# Side-chain changes in a minibinder against a CdiI immunity protein domain

The target was a CdiI immunity protein domain-containing protein from Gammaproteobacteria.

Target sequence: MKKRNGRLNGVMYALFHLRNLEDARANQYMYNIYDLFTQEFDATTQNETITTIELALESGNINQFCTLPGLPGSDEFKTEYLKIVLSHLKGAIA

Its site spanned helices and loops, mixing hydrophobic patches with polar and charged side chains.

Starting binder, 65 residues: SRALQRRFYKVLWEVLEENGDDPEKLEKVLEIAREFEPNIPDDVRKLAEAVEKYIRLLREIKRSQ

Folding the sequences together gives this model.
Amino acid sequence: MKKRNGRLNGVMYALFHLRNLEDARANQYMYNIYDLFTQEFDATTQNETITTIELALESGNINQFCTLPGLPGSDEFKTEYLKIVLSHLKGAIA
Amino acid sequence: SRALQRRFYKVLWEVLEENGDDPEKLEKVLEIAREFEPNIPDDVRKLAEAVEKYIRLLREIKRSQ
């Protein structure tokens, strides 16, 4: 039985809070998400999230890891969003 | 406080990962925000309002299917 994985739902929900890609670096919602990631998630969860973003970018198939309907943004916007987030998350745990 | 904000964001994140397309599970996140009353932080209140909008979107999508 094959199911879509929702591992990136938390990451992708933020699209509802973005006006543009610069918001992914610095808006209040994203600041709170980056803070949550560093302060409340253990290393296993942090690494699984990062690995899943990398897989989504490598495969070009974000929907394999996201079950949320109605997300805004083109595939290109979502791809660039994930690149920005990946950079921030890797920097936060380094 | 930031600890209260972080807890609300964490619960939302977890429900989104497990049941992000389920409006009934997301309603439970809103109940948690109410448990912090009467002094709910403004950004938690605004996020709860955004979650309410997302729940309405989910229900509309299901109705149109």

Binder helix 1 set W13 against target G10, V11, I33, L36 and F41, with binder R6 and K10 facing an acidic patch formed by target D35 and E40. Helix 3 lay along target Y13, F16, Y29, N32 and P69.

All structures and binding effects described here were computed, not measured. Each round applied one change to the baseline, the best design up to that point.

## Round 1: Q5R

Given Q5R in helix 1, the model expected greatly diminished binding. The glutamine had no stable target contact, and the arginine only grazed target N32, so the contacts did not explain the loss. The change was dropped.

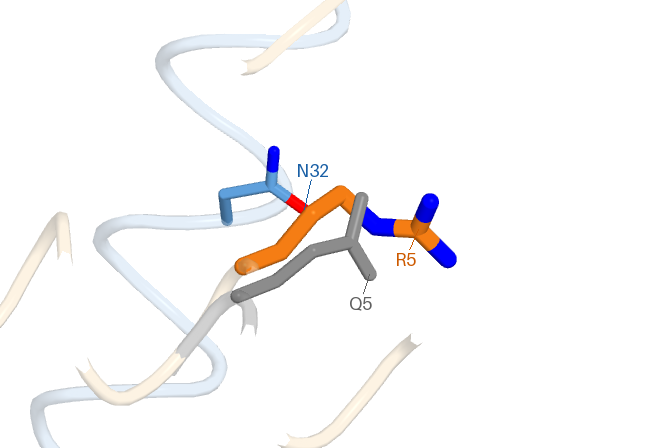
Q5R beside target N32, with the old side chain in gray, the new one in orange and target residues in blue. Here and below, any dashes link polar atoms that lie close in one sampled model; the discussion ignores those that don't recur across predictions.

## Round 2: D21L

Predicted binding after the loop change D21L was much weaker. Aspartate had skimmed target T67 and P69, whereas leucine rested on target L68. Other contacts formed, but binder L57 left target F16, suggesting that the loop contact came at a cost to helix 3. D21 stayed.

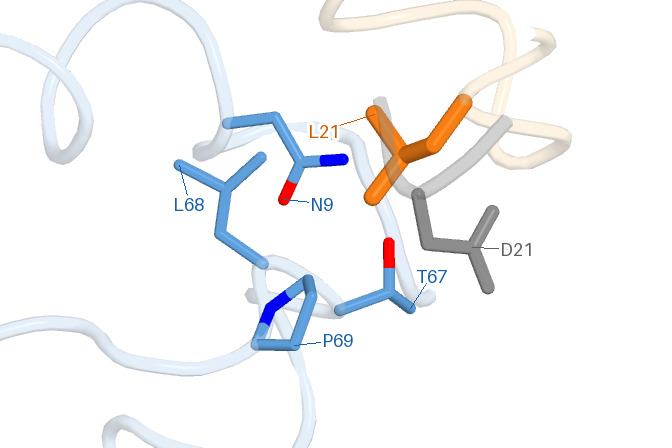
D21L with target N9, T67, L68 and P69.

## Round 3: R6I

The computed effect of R6I in helix 1 was essentially null. Arginine's salt bridges to target D35 and E40 gave way to isoleucine packing against target N32, D35 and L36. Binder R2 picked up a bridge to target D35, which may have compensated. The baseline kept R6.

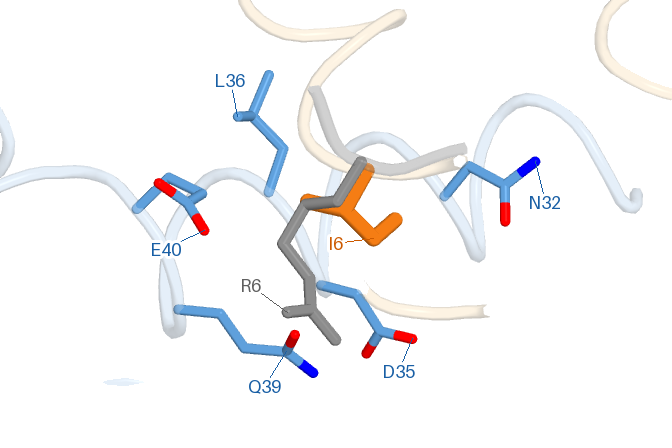
R6I with target N32, D35, L36, Q39 and E40.

## Round 4: L47D

The modelled consequence of L47D in helix 3 was strengthened binding, and it entered the baseline. Both side chains lay against target Y29. Elsewhere, binder R2 gained a salt bridge and R6 gained packing with target D35, and binder D43 met target Q28, while binder K10 lost target E40. A small polar residue may have suited this partly polar surface better, although its own contacts did not establish why.

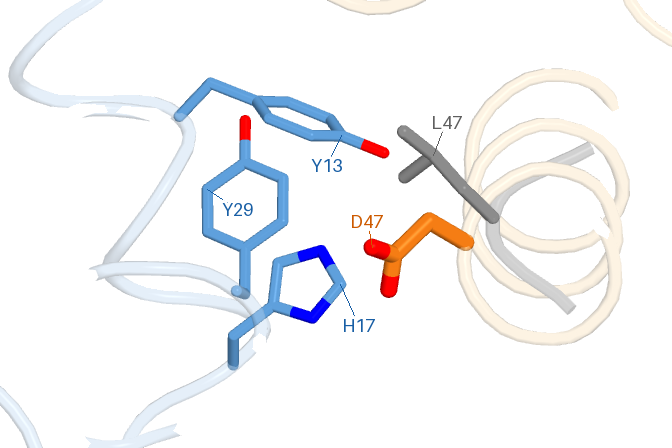
L47D with target Y13, H17 and Y29.

## Round 5: K46D

With K46D in helix 3, binding was expected to fall sharply. Lysine had only brushed target Q28, and aspartate found no lasting partner. The binder shifted, and its Y9 lost both packing and a hydrogen bond with target N32. Another negative charge near binder D43 and D47 may have unsettled this region. K46 was retained.

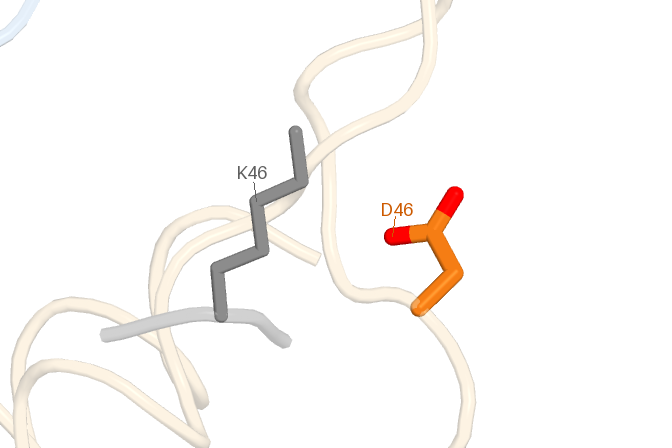
K46D with the old binder laid onto the new pose and no target residue close enough to draw.

## Round 6: A50V

Modelled binding after A50V in helix 3 was about the same. Alanine had lightly touched target Y13 and H17, and valine settled against H17. Binder D47 and L57 also gained contacts, while binder R6 lost packing with target D35. The added bulk brought no evident net benefit and was not kept.

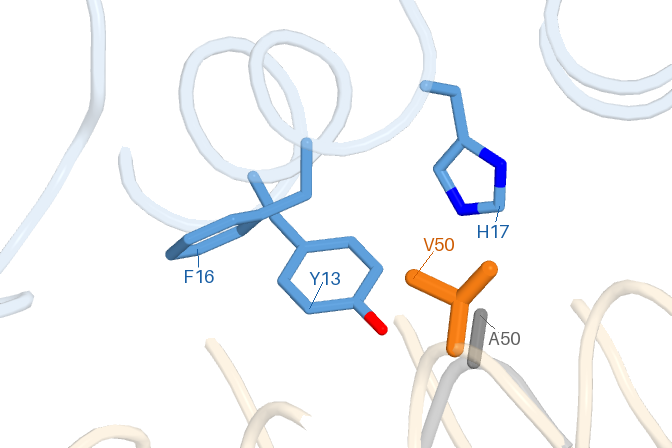
A50V with target Y13, F16 and H17.

## Round 7: Q5R

On the baseline carrying L47D, the predicted effect of Q5R was unfavorable. Both side chains merely skirted target N32, but target D35 lost its salt bridge with binder R2 and its packing with binder R6. An extra positive charge may have disturbed these neighboring arginines. Q5 remained.

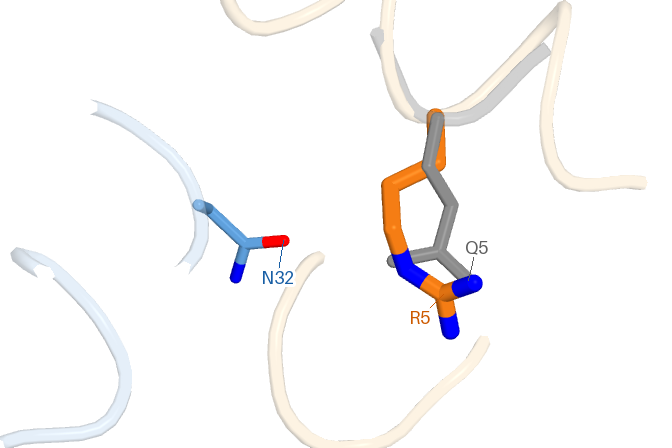
Q5R near target N32.

## Round 8: L16F

L16F in helix 1 resulted in greatly weakened predicted binding and was discarded. Phenylalanine kept leucine's backbone hydrogen bond to target N9 and its packing with target N9, Y13 and L68. However, binder Y54 and L57 lost target Y13 and F16, respectively, suggesting that the larger ring crowded out helix 3.

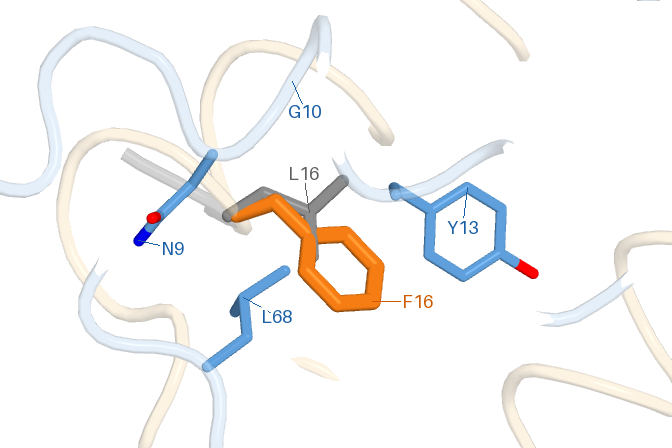
L16F with target N9, G10, Y13 and L68.

## Round 9: G20L

Given the loop change G20L, the model expected much poorer binding. Glycine had scarcely reached target N9 and L68, and leucine packed against L68. Meanwhile binder Y9 lost target N32, and binder W13 lost target L36, as though bulk in the loop had displaced helix 1. Glycine stayed.

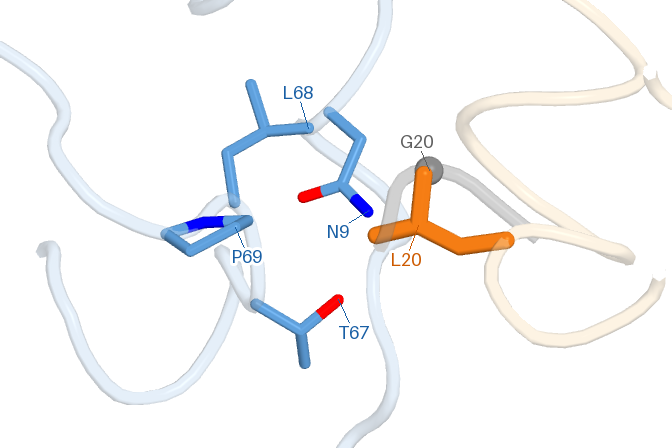
G20L with target N9, T67, L68 and P69.

## Round 10: G20A

Computed binding after G20A was far weaker, and the change was dropped. Alanine added a backbone hydrogen bond to target T67, so the contacts offered no explanation. That even a methyl group was costly suggested that the loop needed glycine's small size or its unusual backbone angles.

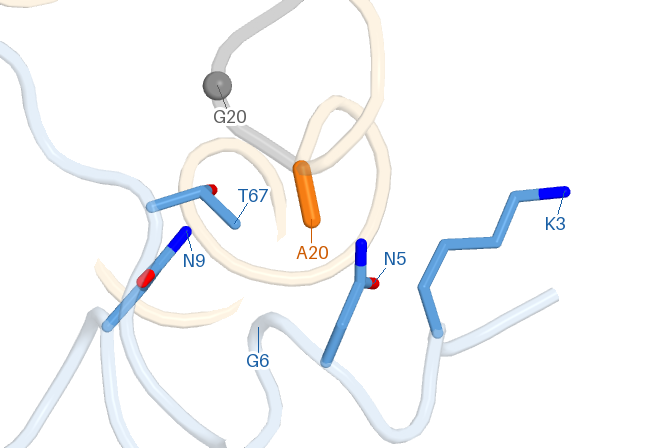
G20A with target K3, N5, G6, N9 and T67, the old binder laid onto the new pose.

## Round 11: R2Y

The predicted effect of R2Y in helix 1 was favorable, and it joined L47D in the baseline. Arginine had packed against target Y31 and formed a salt bridge with target D35, whereas tyrosine held no persistent contact. The contacts did not account for the gain, but the salt bridge was evidently dispensable.

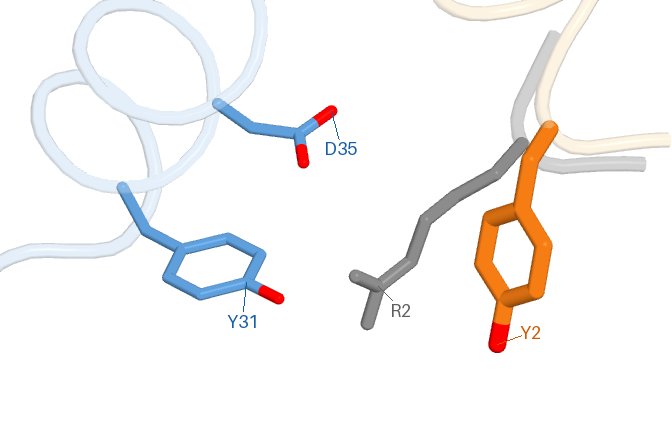
R2Y with target Y31 and D35.

## Round 12: Q5R

With R2Y and L47D present, the modelled consequence of Q5R was weakened binding. Glutamine now formed a hydrogen bond to target N32, which arginine hardly reached, and the baseline's hydrogen bond from binder D47 to target Q28 also disappeared. These losses may have contributed, although Q5R had also fared poorly before glutamine made that bond. Q5 was kept.

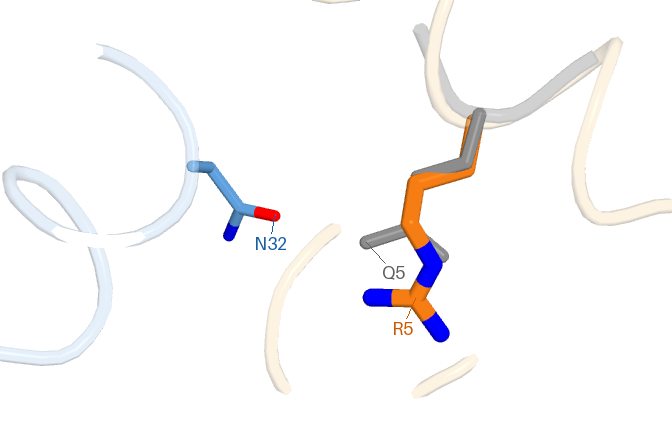
Q5R alongside target N32.

## Round 13: G20F

With G20F, binding was expected to be greatly diminished. The ring lay against target L68 and P69, but binder Q5 and Y9 both lost their hydrogen bonds to target N32. As with leucine and alanine, a new loop contact apparently could not make up for removing glycine. The baseline stood.

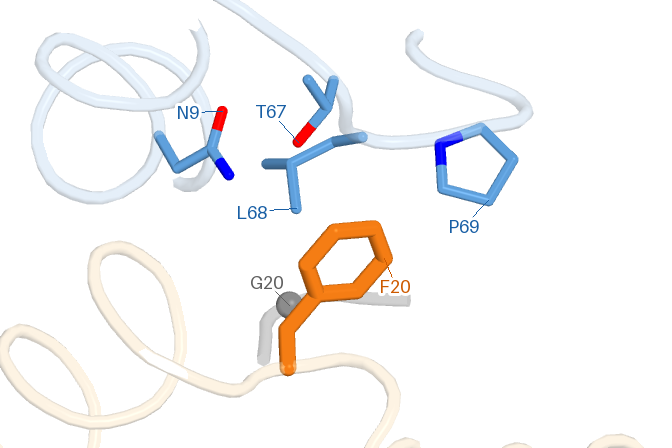
G20F with target N9, T67, L68 and P69.

## Round 14: E17N

Predicted binding after E17N in helix 1 was little changed. Glutamate had rested against target K2, while asparagine hydrogen-bonded to the backbone of target N9 and G10. Binder W13 gained target T49 and binder L16 lost target L68, in what seemed an even exchange. E17 remained.

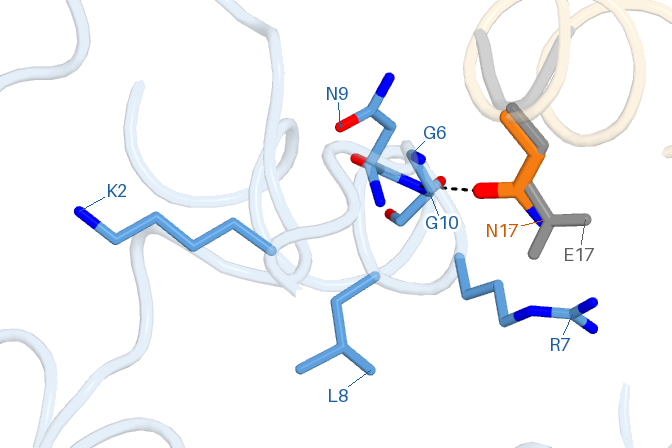
E17N with target K2, G6, R7, L8, N9 and G10.

## Round 15: L16F

On the baseline that included R2Y, the computed effect of L16F was strongly unfavorable. Phenylalanine kept leucine's contacts except that with target G10. Binder Y54 and L57 again parted from target Y13 and F16, supporting the inference that the ring interfered with helix 3 packing. The change was dropped.

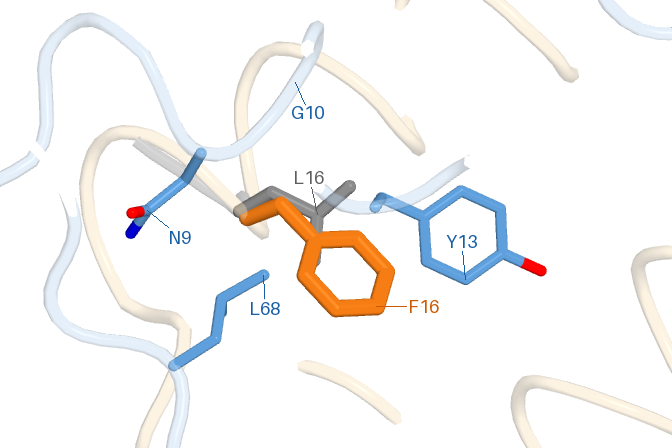
L16F among target N9, G10, Y13 and L68.

## Round 16: L16V

L16V led to weakened binding in the model. Valine kept target N9, Y13 and L68 but missed G10, and hydrogen bonds were lost from binder Y9 and D43 to target N32 and from binder D47 to target Q28. Leucine, which stayed, appeared to fit better than either a shorter branched side chain or a larger ring.

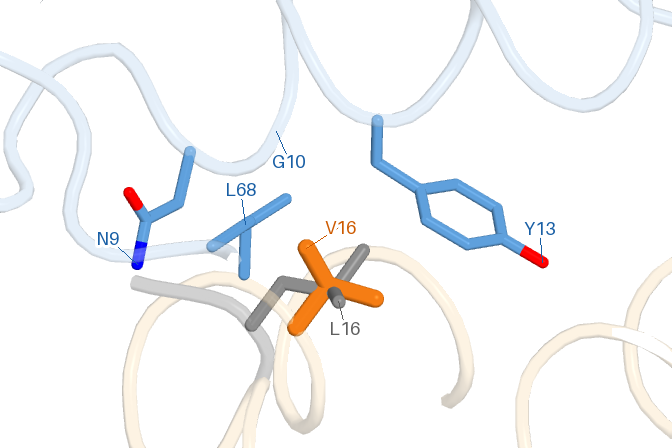
L16V with target N9, G10, Y13 and L68.

## Round 17: Y9H

Given Y9H in helix 1, the model expected diminished binding. Histidine preserved the packing with target Y29 and N32 but not the hydrogen bond to N32, perhaps because it was too short. Binder D43 and D47 also lost their hydrogen bonds to the target. Y9 was retained.

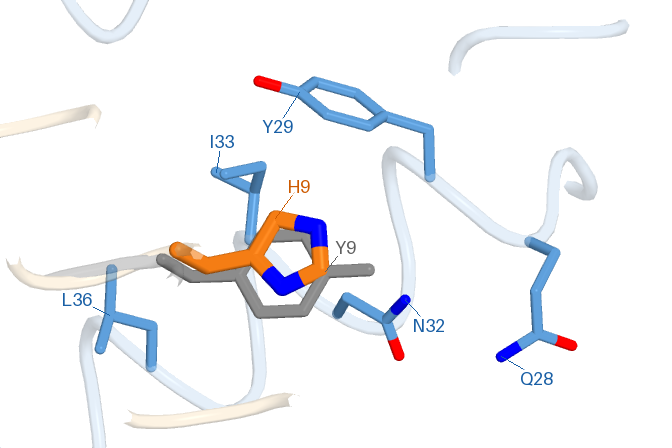
Y9H with target Q28, Y29, N32, I33 and L36.

## Round 18: Y9F

Modelled binding after Y9F was weaker, and the change was not kept. Phenylalanine still lay against target Y29 and N32 but, lacking the hydroxyl, made no hydrogen bond to N32. Binder Q5 lost its bond to that residue too. Together with Y9H, this suggested that ring packing alone was insufficient.

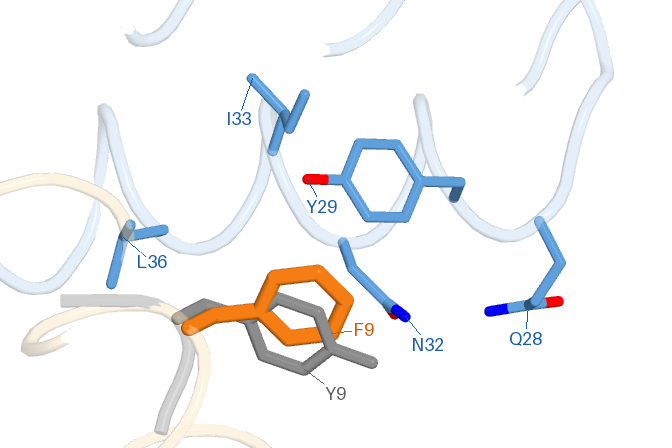
Y9F with target Q28, Y29, N32, I33 and L36.

## The design carrying R2Y and L47D

The best design combined R2Y and L47D. It was predicted to bind far better than the starting binder, with a confidently modelled interface.

Final sequence: SYALQRRFYKVLWEVLEENGDDPEKLEKVLEIAREFEPNIPDDVRKDAEAVEKYIRLLREIKRSQ

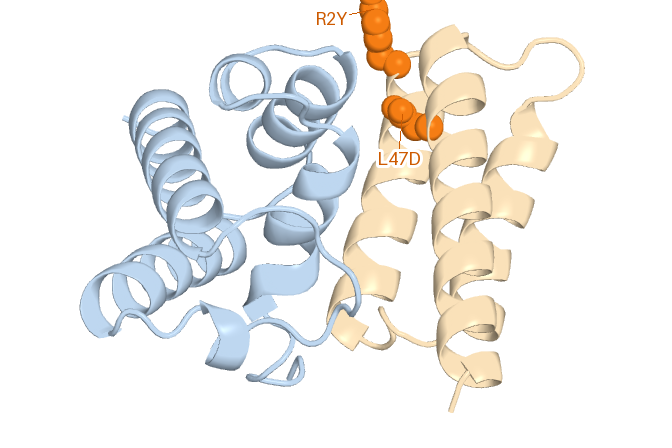
The final complex, with the target in pale blue, the binder in pale orange and the side chains changed by R2Y and L47D as orange spheres.

## What the predictions favored

The predictions favored a hydrophobic core flanked by polar contacts. On binder helix 1, W13 covered the patch around target V11, I33, L36 and F41, although it was never varied. Position 16 favored leucine against target N9, G10, Y13 and L68. On helix 3, the untested Y54, L57, L58 and I61 covered target Y13, F16 and P69.

Target N32 was the polar hub, forming hydrogen bonds with binder Q5, Y9 and D43, and tyrosine was preferred at position 9. Aspartate outperformed leucine at binder position 47, beside target Q28 and Y29, and tyrosine outperformed arginine at position 2 without a lasting contact. The binder tolerated isoleucine at 6, asparagine at 17 and valine at 50.

The predictions disfavored replacing binder G20, resizing L16, and making Q5R, D21L or K46D. New contacts from the binder loop to target T67, L68 or P69 consistently accompanied much weaker predicted binding, so preserving the fit of both helices appeared more valuable than extending the interface there.